# Fitting a helical minibinder to an acidic response regulator surface

Carboxylates and hydroxyls are well solvated, and a binder that covers them must compensate for the water it displaces. That was the problem on this response regulatory domain-containing protein from Chitinophagaceae, where an acidic cluster lay beside serine-rich loops and a small aromatic patch.

Target sequence: MQFSGHSKRLILLAEDDIDDQELLENAFSEIDPTWQLVCIPNGRKFIKYLESIEDKELPVLMILDYNIPELTGVEIVEELNDQSRYLGIPKIIWSTSSSPVFKARSIELGVVDYITKPSDLASFLTIAKYMLSFVKEA

Starting minibinder, 81 residues: GLEAFARALVRRLRRATARLRRDYQRFLAEIERQAARDGDEAAAREEKRELAVEYRERVEEMVELFVEQLERKAAERRAAQ

Here is the predicted structure of the unmutated complex.
């Protein structure tokens, strides 16, 4: 069995919009094709996915759309905060809204940043690089 | 060609604005749920008002970026002739 860099290079994305998924996937691949992005379009399924993998396979970064079905991005963070298994994994909320209320709530829960989704397609590469700056690689 | 580029760009704009509308509706519902929990109707009204302004601005910005991209592509094709 080949133990790949899954746990070292895995980014887990909670996002149900196909265009946003593709744009982030393309951006990470352009930066370095060894980044592995797994997209889960439902907040409850995002939690179930985490429960189904071993600690060695945990992502090095979670990107959580504020608005996804069943559990919002902040609700995902709230559930994960109850479990030490996930506390060391950087979590980013990203959203179509720059509401200071939504941002303040997210930051209070311990996410590393709240990023407003860009309207300009050219900004996805810059944003992906910024997201990767939070990754702590051994 | 320019026409194919324009069609693809229009399709992306339609999906993006539909996404903004969906997210706006979901944010409104969340504000209403919070108001139901804490009873602060004045805060909810203000948050909804600010959200509506932002939603309109985001849609306008997307349309402006669409037009800019189309104009840039058209200029590129004229310069290549």
């Amino acid at each position: 069995m080949q133990f790949s860099g899954h746990s070292k290079r895995l980014i887990l994305l909670a996002e149900d919009d196909i265009d946003d998924q593709e744009l982030l996937e393309n951006a990470f691949s352009e930066i370095d094709p060894t980044w592995q992005l797994v997209c889960i379009p439902n907040g409850r399924k995002f939690i179930k996915y985490l429960e189904s993998i071993e600690d060695k396979e945990l992502p090095v970064l979670m990107i959580l759309d504020y608005n996804i079905p069943e559990l919002t991005g902040v609700e995902i963070v709230e559930e994960l905060n109850d479990q030490s298994r996930y506390l060391g994994i950087p979590k980013i909320i990203w959203s179509t809204s720059s509401s200071p209320v939504f941002k303040a709530r997210s930051i209070e829960l311990g996410v590393v940043d709240y990023i407003t989704k860009p309207s300009d397609l050219a900004s996805f590469l810059t944003i992906a690089k910024y997201m990767l700056s939070f990754v702590k690689e051994a | 060609g320019l026409e194919a580029f324009a069609r693809a760009l229009v399709r992306r704009l339609r999906r993006a604005t539909a996404r903004l509308r969906r997210d706006y509706q979901r944010f409104l519902a969340e504000i209403e749920r919070q108001a139901a929990r804490d009873g602060d109707e004045a805060a909810a009204r203000e948050e909804k008002r600010e959200l509506a302004v932002e939603y309109r601005e985001r849609v306008e910005e997307m349309v402006e970026l669409f037009v800019e991209q189309l104009e840039r592509k058209a200029a590129e094709r004229r310069a290549a002739q």

All structures and effects on binding were computed, not measured. Each variant was made from, and compared with, the best design so far, the incumbent. Substitutions always refer to the binder.

## 1. R26D

Arg26, on binder helix 1, rested against target Asn67. The prediction was that R26D may render the binder more potent than the starting design, and it was carried forward. The aspartate only grazed Asn67, while binder Asp23 now packed there, despite also approaching target Asp65. Removing the long arginine perhaps let the helix settle closer.

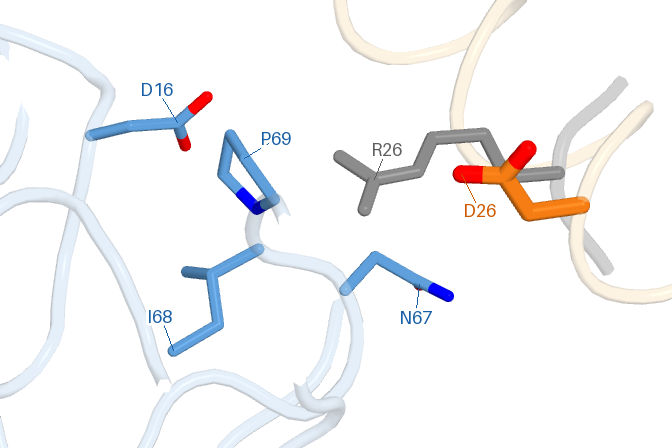
R26D near target Asp16, Asn67 and Pro69, with the old side chain gray, the new one orange and target residues blue. Dashes in these pictures mark polar contacts in a single prediction; the text follows the consensus of the predictions, so the two can differ.

## 2. L20P

Leu20 of binder helix 1 lay against target Thr96. As a result of L20P, much predicted affinity was lost. No reliable bound arrangement emerged; proline, lacking an amide hydrogen, probably disrupted the helix.

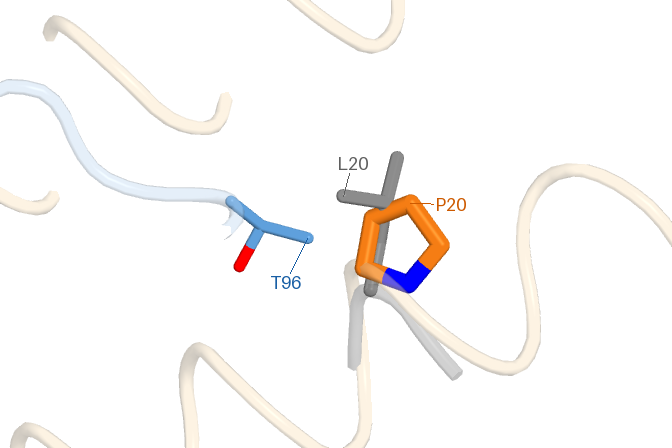
L20P beside target Thr96.

## 3. E54M

Glu54, on binder helix 2, hydrogen-bonded to target Ser97 and Ser98, including the latter's backbone. The computed consequence of E54M for complex formation was a large loss. Methionine merely leaned on Ser98, and binder Ile31 lost contact with target Phe102. The serine loop apparently needed a good hydrogen-bond acceptor.

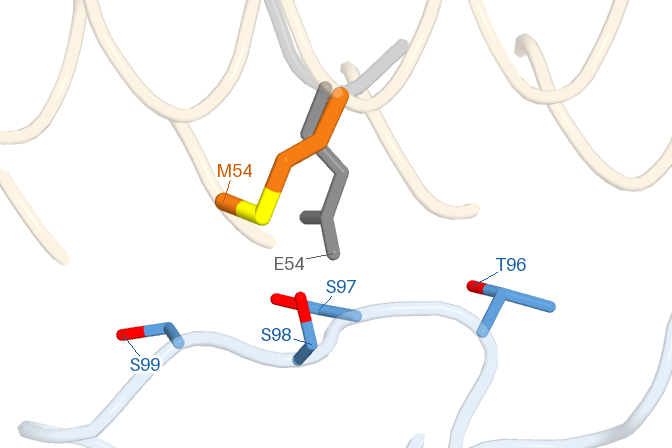
E54M along the target loop from Thr96 to Ser99.

## 4. R15W, R19P, F27Y and E54Q

Binder Arg15 paired with target Asp19, and binder Arg19 with target Glu15, Asp17 and Asp20. The binder's Phe27 sat against target Tyr66, Asn67, Ser97 and Phe102, while its Glu54 held the serine loop. Modelling suggested that these substitutions may leave the binder far less potent. The complex could not be placed with confidence. Losing both arginines and putting proline in a helix were plausible, inseparable causes.

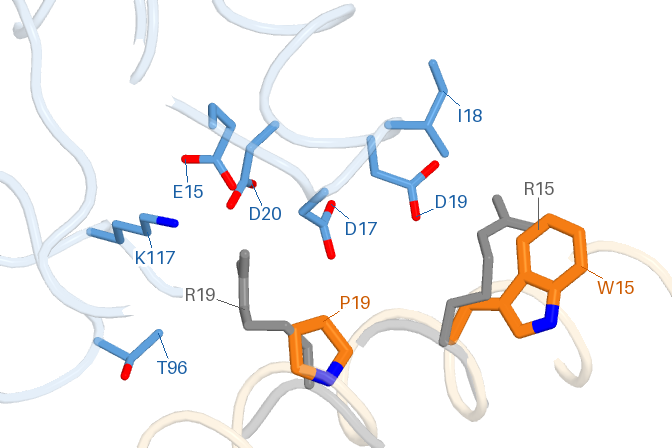
R19P and R15W, laid onto the earlier design's pose, near target Glu15, Asp17, Asp19 and Asp20.

## 5. R15Q, D23E, D26N and F27H

Besides the binder's Arg15 salt bridge and Phe27 packing, this variant altered Asp23, which hydrogen-bonded to target Thr96, and Asp26, which brushed target Asn67. As a result, predicted affinity fell steeply. With no dependable structure, one could only suspect the combined loss of charge and nonpolar surface.

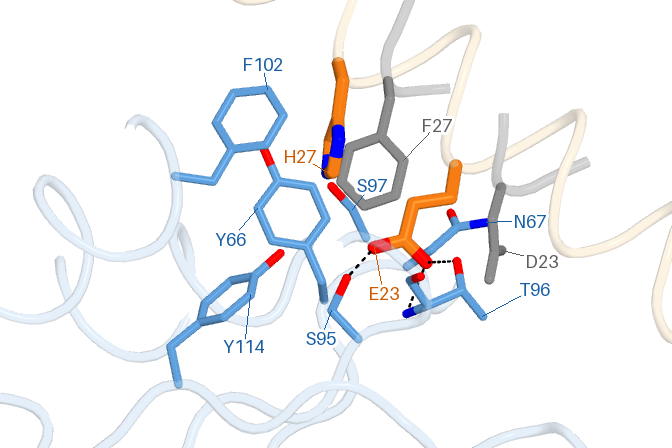
F27H and D23E among target Tyr66, Asn67, Thr96 and Phe102.

## 6. L20I, E30R and E47Y

Binder Leu20 touched target Thr96, and Glu47 on binder helix 2 touched target Val101. Glu30, on binder helix 1, engaged target Tyr66 and Phe102 and formed a salt bridge with target Arg105. The modelled effect on complex formation was a heavy loss. Isoleucine made no stable contact, arginine turned to target Thr72, and tyrosine stayed on Val101. Charge reversal beside Arg105 probably contributed, though it was not isolated.

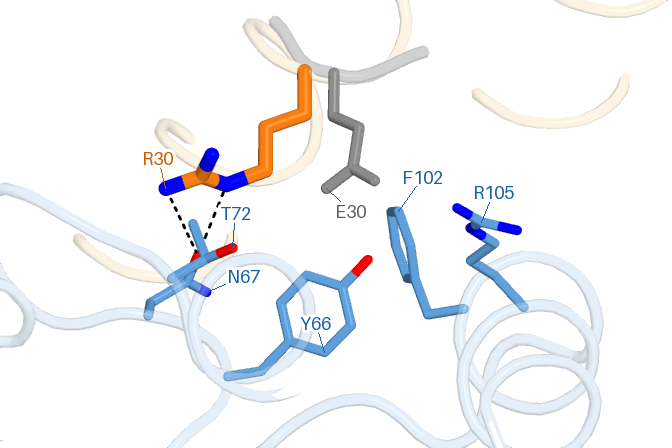
E30R with target Tyr66, Thr72, Phe102 and Arg105.

## 7. L51M, E54D and R58Q

On binder helix 2, Leu51 skimmed target Ser97, Glu54 gripped the serine loop, and Arg58 hydrogen-bonded to the backbone of target Thr96 and Lys117. Together, these substitutions were expected to make the binder much less potent. Methionine reached target Phe102, but aspartate bonded only to target Ser98 and glutamine only to Thr96. The binder's Glu30 salt bridge and Ile31 packing also vanished, suggesting that a thinner polar network loosened both helices' hold.

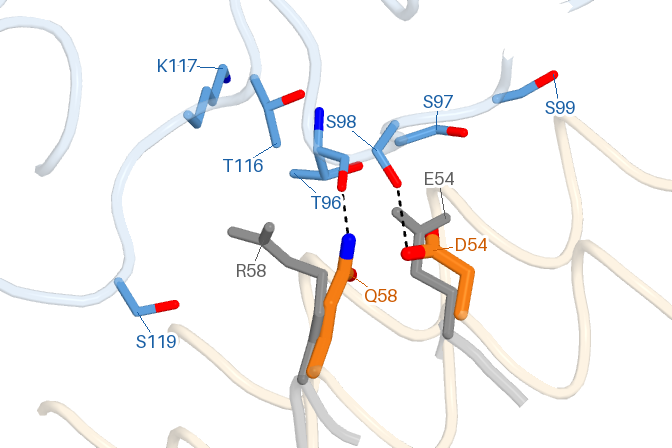
E54D and R58Q near target Thr96, Ser97, Ser98 and Lys117.

## 8. R15E

Arg15 on binder helix 1 formed a salt bridge with target Asp19. With R15E alone, much of the computed affinity was lost. No convincing complex remained, most likely because attraction had become repulsion.

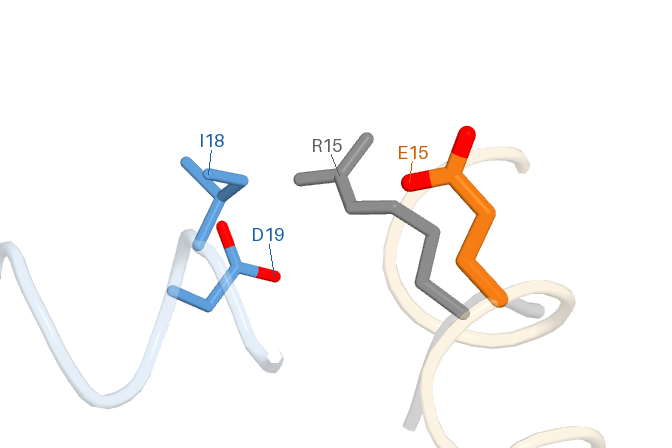
R15E beside target Ile18 and Asp19.

## 9. F27A

Binder Phe27 covered the patch around target Tyr66 and Phe102. For complex formation, F27A meant a large predicted loss. The binder found no well-defined position; a methyl group was presumably too small to cover that surface.

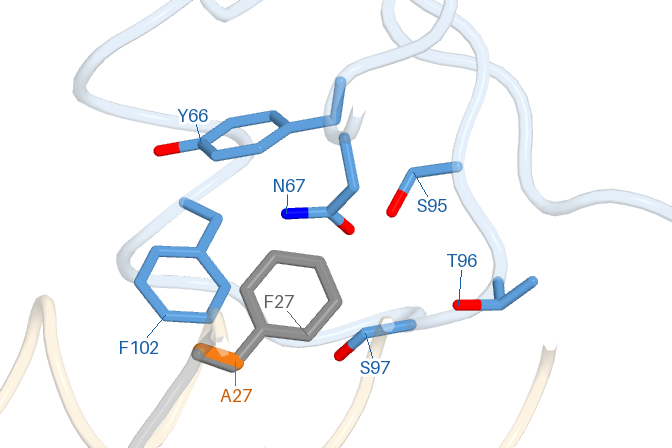
F27A, laid onto the earlier design's pose, near target Tyr66, Ser97 and Phe102.

## 10. F27Y

The same phenylalanine also bordered the target's polar Asn67 and Ser97. By prediction, F27Y may leave the binder about equally potent, so the incumbent stayed. Tyrosine kept the packing except at Asn67 and hydrogen-bonded to target Ser95 and Thr96, while binder Asp23 and Asp26 bonded to Asn67. The new bonds perhaps only repaid the cost of desolvation.

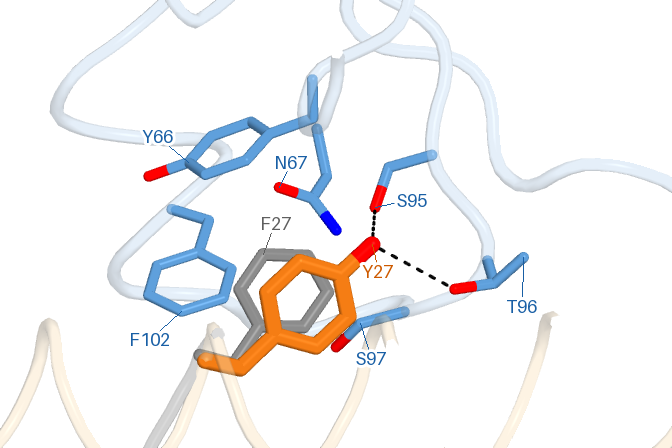
F27Y with target Tyr66, Ser95, Thr96 and Phe102.

## 11. L20K, D23E and R58K

Binder Leu20, Asp23 and Arg58 converged on target Thr96. As a result of these substitutions, modelled affinity dropped sharply. There was no trustworthy pose to explain why, although even charge-preserving changes alter reach and hydrogen-bond geometry.

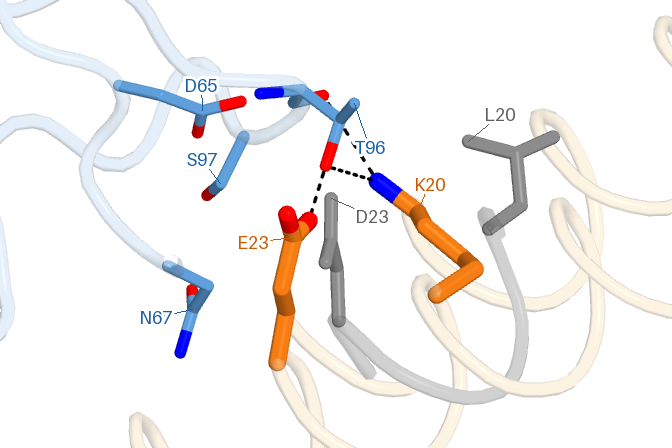
D23E and L20K near target Asp65, Asn67 and Thr96.

## 12. F27H

Binder Phe27 presented a nonpolar ring to target Tyr66, Asn67, Ser97 and Phe102. The predicted consequence of F27H was a large loss in complex formation. Histidine retained both aromatic partners and hydrogen-bonded to Asn67, but left Ser97. A smaller, more polar ring seemed a poor replacement for hydrophobic bulk.

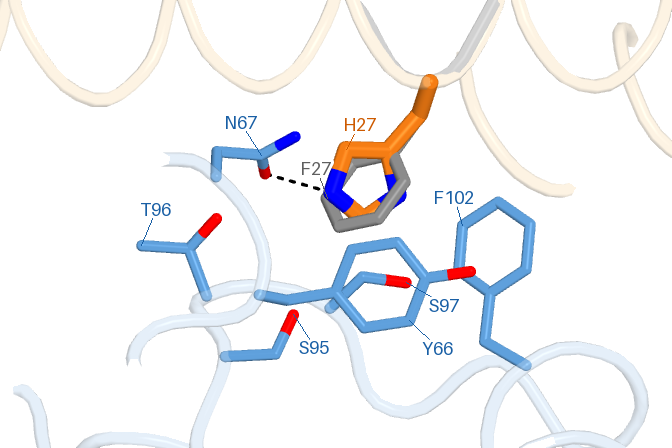
F27H among target Tyr66, Asn67, Ser97 and Phe102.

## 13. R19D, F27M, E30K and Q34F

Along binder helix 1, Arg19 met the acidic cluster, Phe27 met the aromatic patch, and Glu30 paired with target Arg105, which binder Gln34 scarcely reached. This set was predicted to render the binder far less potent. No credible complex formed, plausibly because both charge reversals set like charges face to face.

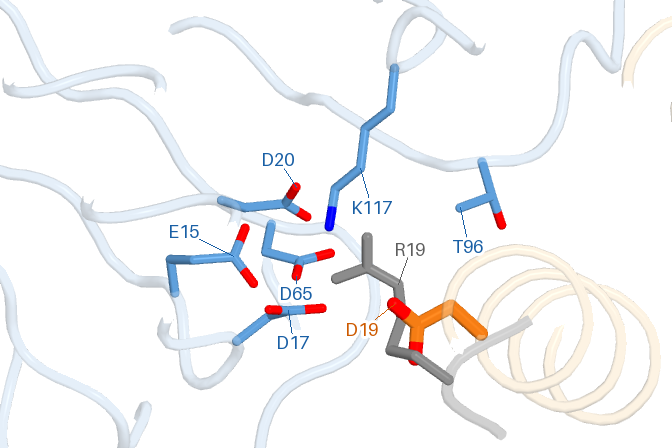
R19D with target Glu15, Asp17, Asp20 and Asp65.

## 14. E54D, E57R and M62H

On binder helix 2, Glu54 bonded to the serine loop, whereas Glu57 and Met62 had no lasting target contact. Through these substitutions, predicted affinity was gained, and the variant became the incumbent. Aspartate preserved the hydrogen bonds to target Ser97 and Ser98, arginine bonded to Ser98, and histidine met target Ser119. The broader contact may have helped. Unlike in variant 7, the shorter acid sufficed, perhaps because binder Arg58 remained.

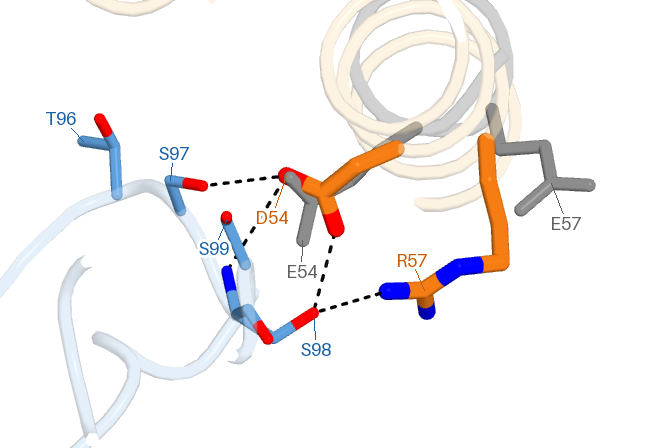
E54D and E57R beside target Ser97, Ser98 and Ser99.

## 15. F27M, R33A, E47D and L65A

In the binder, Phe27 occupied the aromatic patch, Arg33 had no steady partner, Glu47 touched target Val101, and Leu65 lay on target Ser119 and Asp120. The computed consequence for complex formation was a gain, and all four were kept. Methionine packed against target Tyr66, Ser97 and Phe102, suggesting that flexible hydrophobic bulk could replace a ring. Binder Asp47 and Ala65 retained their partners, while binder Arg58 and Glu61 lost hydrogen bonds to Ser119. These contacts did not explain the gain.

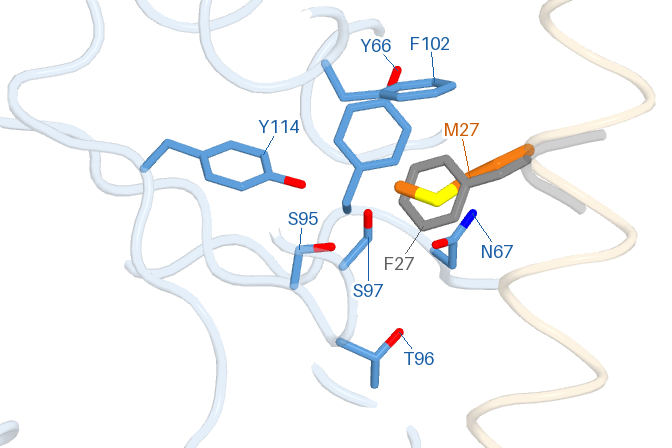
F27M with target Tyr66, Ser97 and Phe102.

## 16. R19D, L20I, E50G and L51N

Binder Arg19 now bridged target Glu15, Asp16, Asp17 and Asp65, and binder Leu20 still touched target Thr96. On binder helix 2, Glu50 engaged target Ser99 and Pro100, with its neighbour Leu51 at the interface's margin. Modelling indicated that these substitutions may make the binder far less potent. Its placement became uncertain; an aspartate facing the acidic cluster was the likeliest cause.

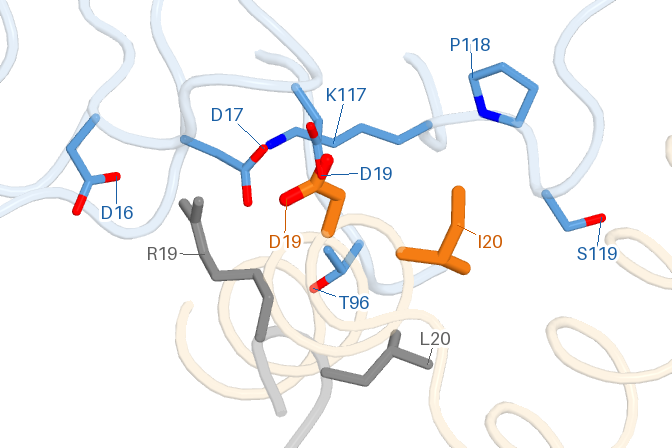
R19D and L20I, laid onto the earlier design's pose, near target Asp16, Asp17 and Thr96.

## 17. A36R

Ala36 on binder helix 1 made no persistent target contact. As a result of A36R, predicted affinity was neither appreciably gained nor lost, and the incumbent stood. Arginine found no partner either, apparently lying too far away.

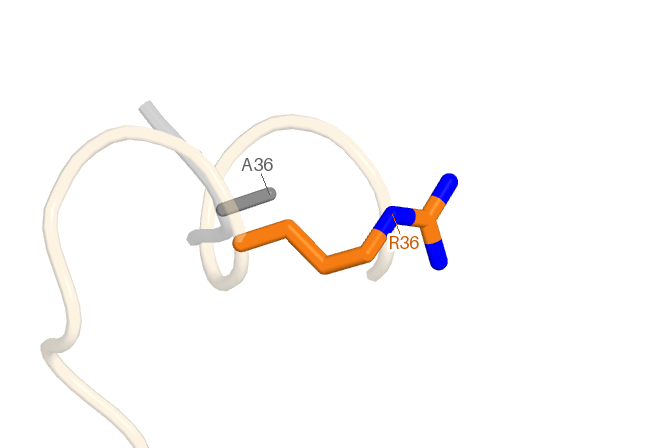
A36R, with no target residue close enough to draw.

## What the target wanted

The best design was variant 15, combining R26D, F27M, R33A, E47D, E54D, E57R, M62H and L65A. It was predicted to bind far better than the start, with a confidently modelled interface.

Final sequence: GLEAFARALVRRLRRATARLRRDYQDMLAEIEAQAARDGDEAAAREDKRELAVDYRRRVEEHVEAFVEQLERKAAERRAAQ

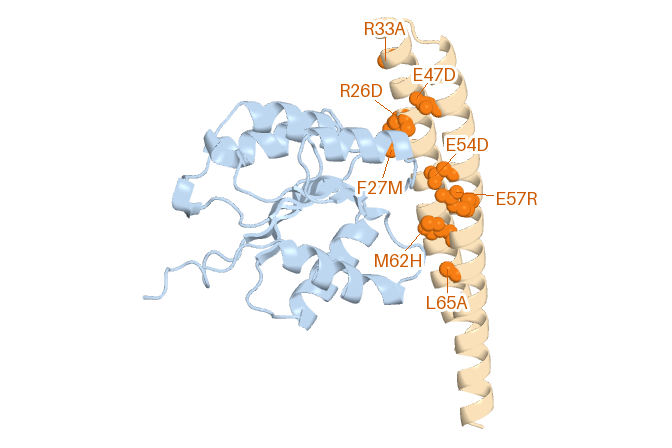
The final complex, with the target pale blue, the binder pale orange and side chains differing from the start as orange spheres.

On binder helix 1, the predictions favored arginines at 15 and 19 facing the target's acids, joined in the final model by binder Arg12 and Arg22. Binder Leu20 and Asp23 held target Thr96, and aspartate was preferred to arginine at 26. Position 27 needed substantial, largely nonpolar bulk: phenylalanine, tyrosine or, alongside other substitutions, methionine. Binder Glu30 complemented target Arg105.

On helix 2, they favored a carboxylate at 54 for the serine loop and retaining Arg58 against the target backbone, although that arginine was never changed alone. They argued against helical prolines, reversed salt bridges, and small or strongly polar residues on the aromatic patch, and additional hydrogen bonds did not by themselves ensure better predicted binding.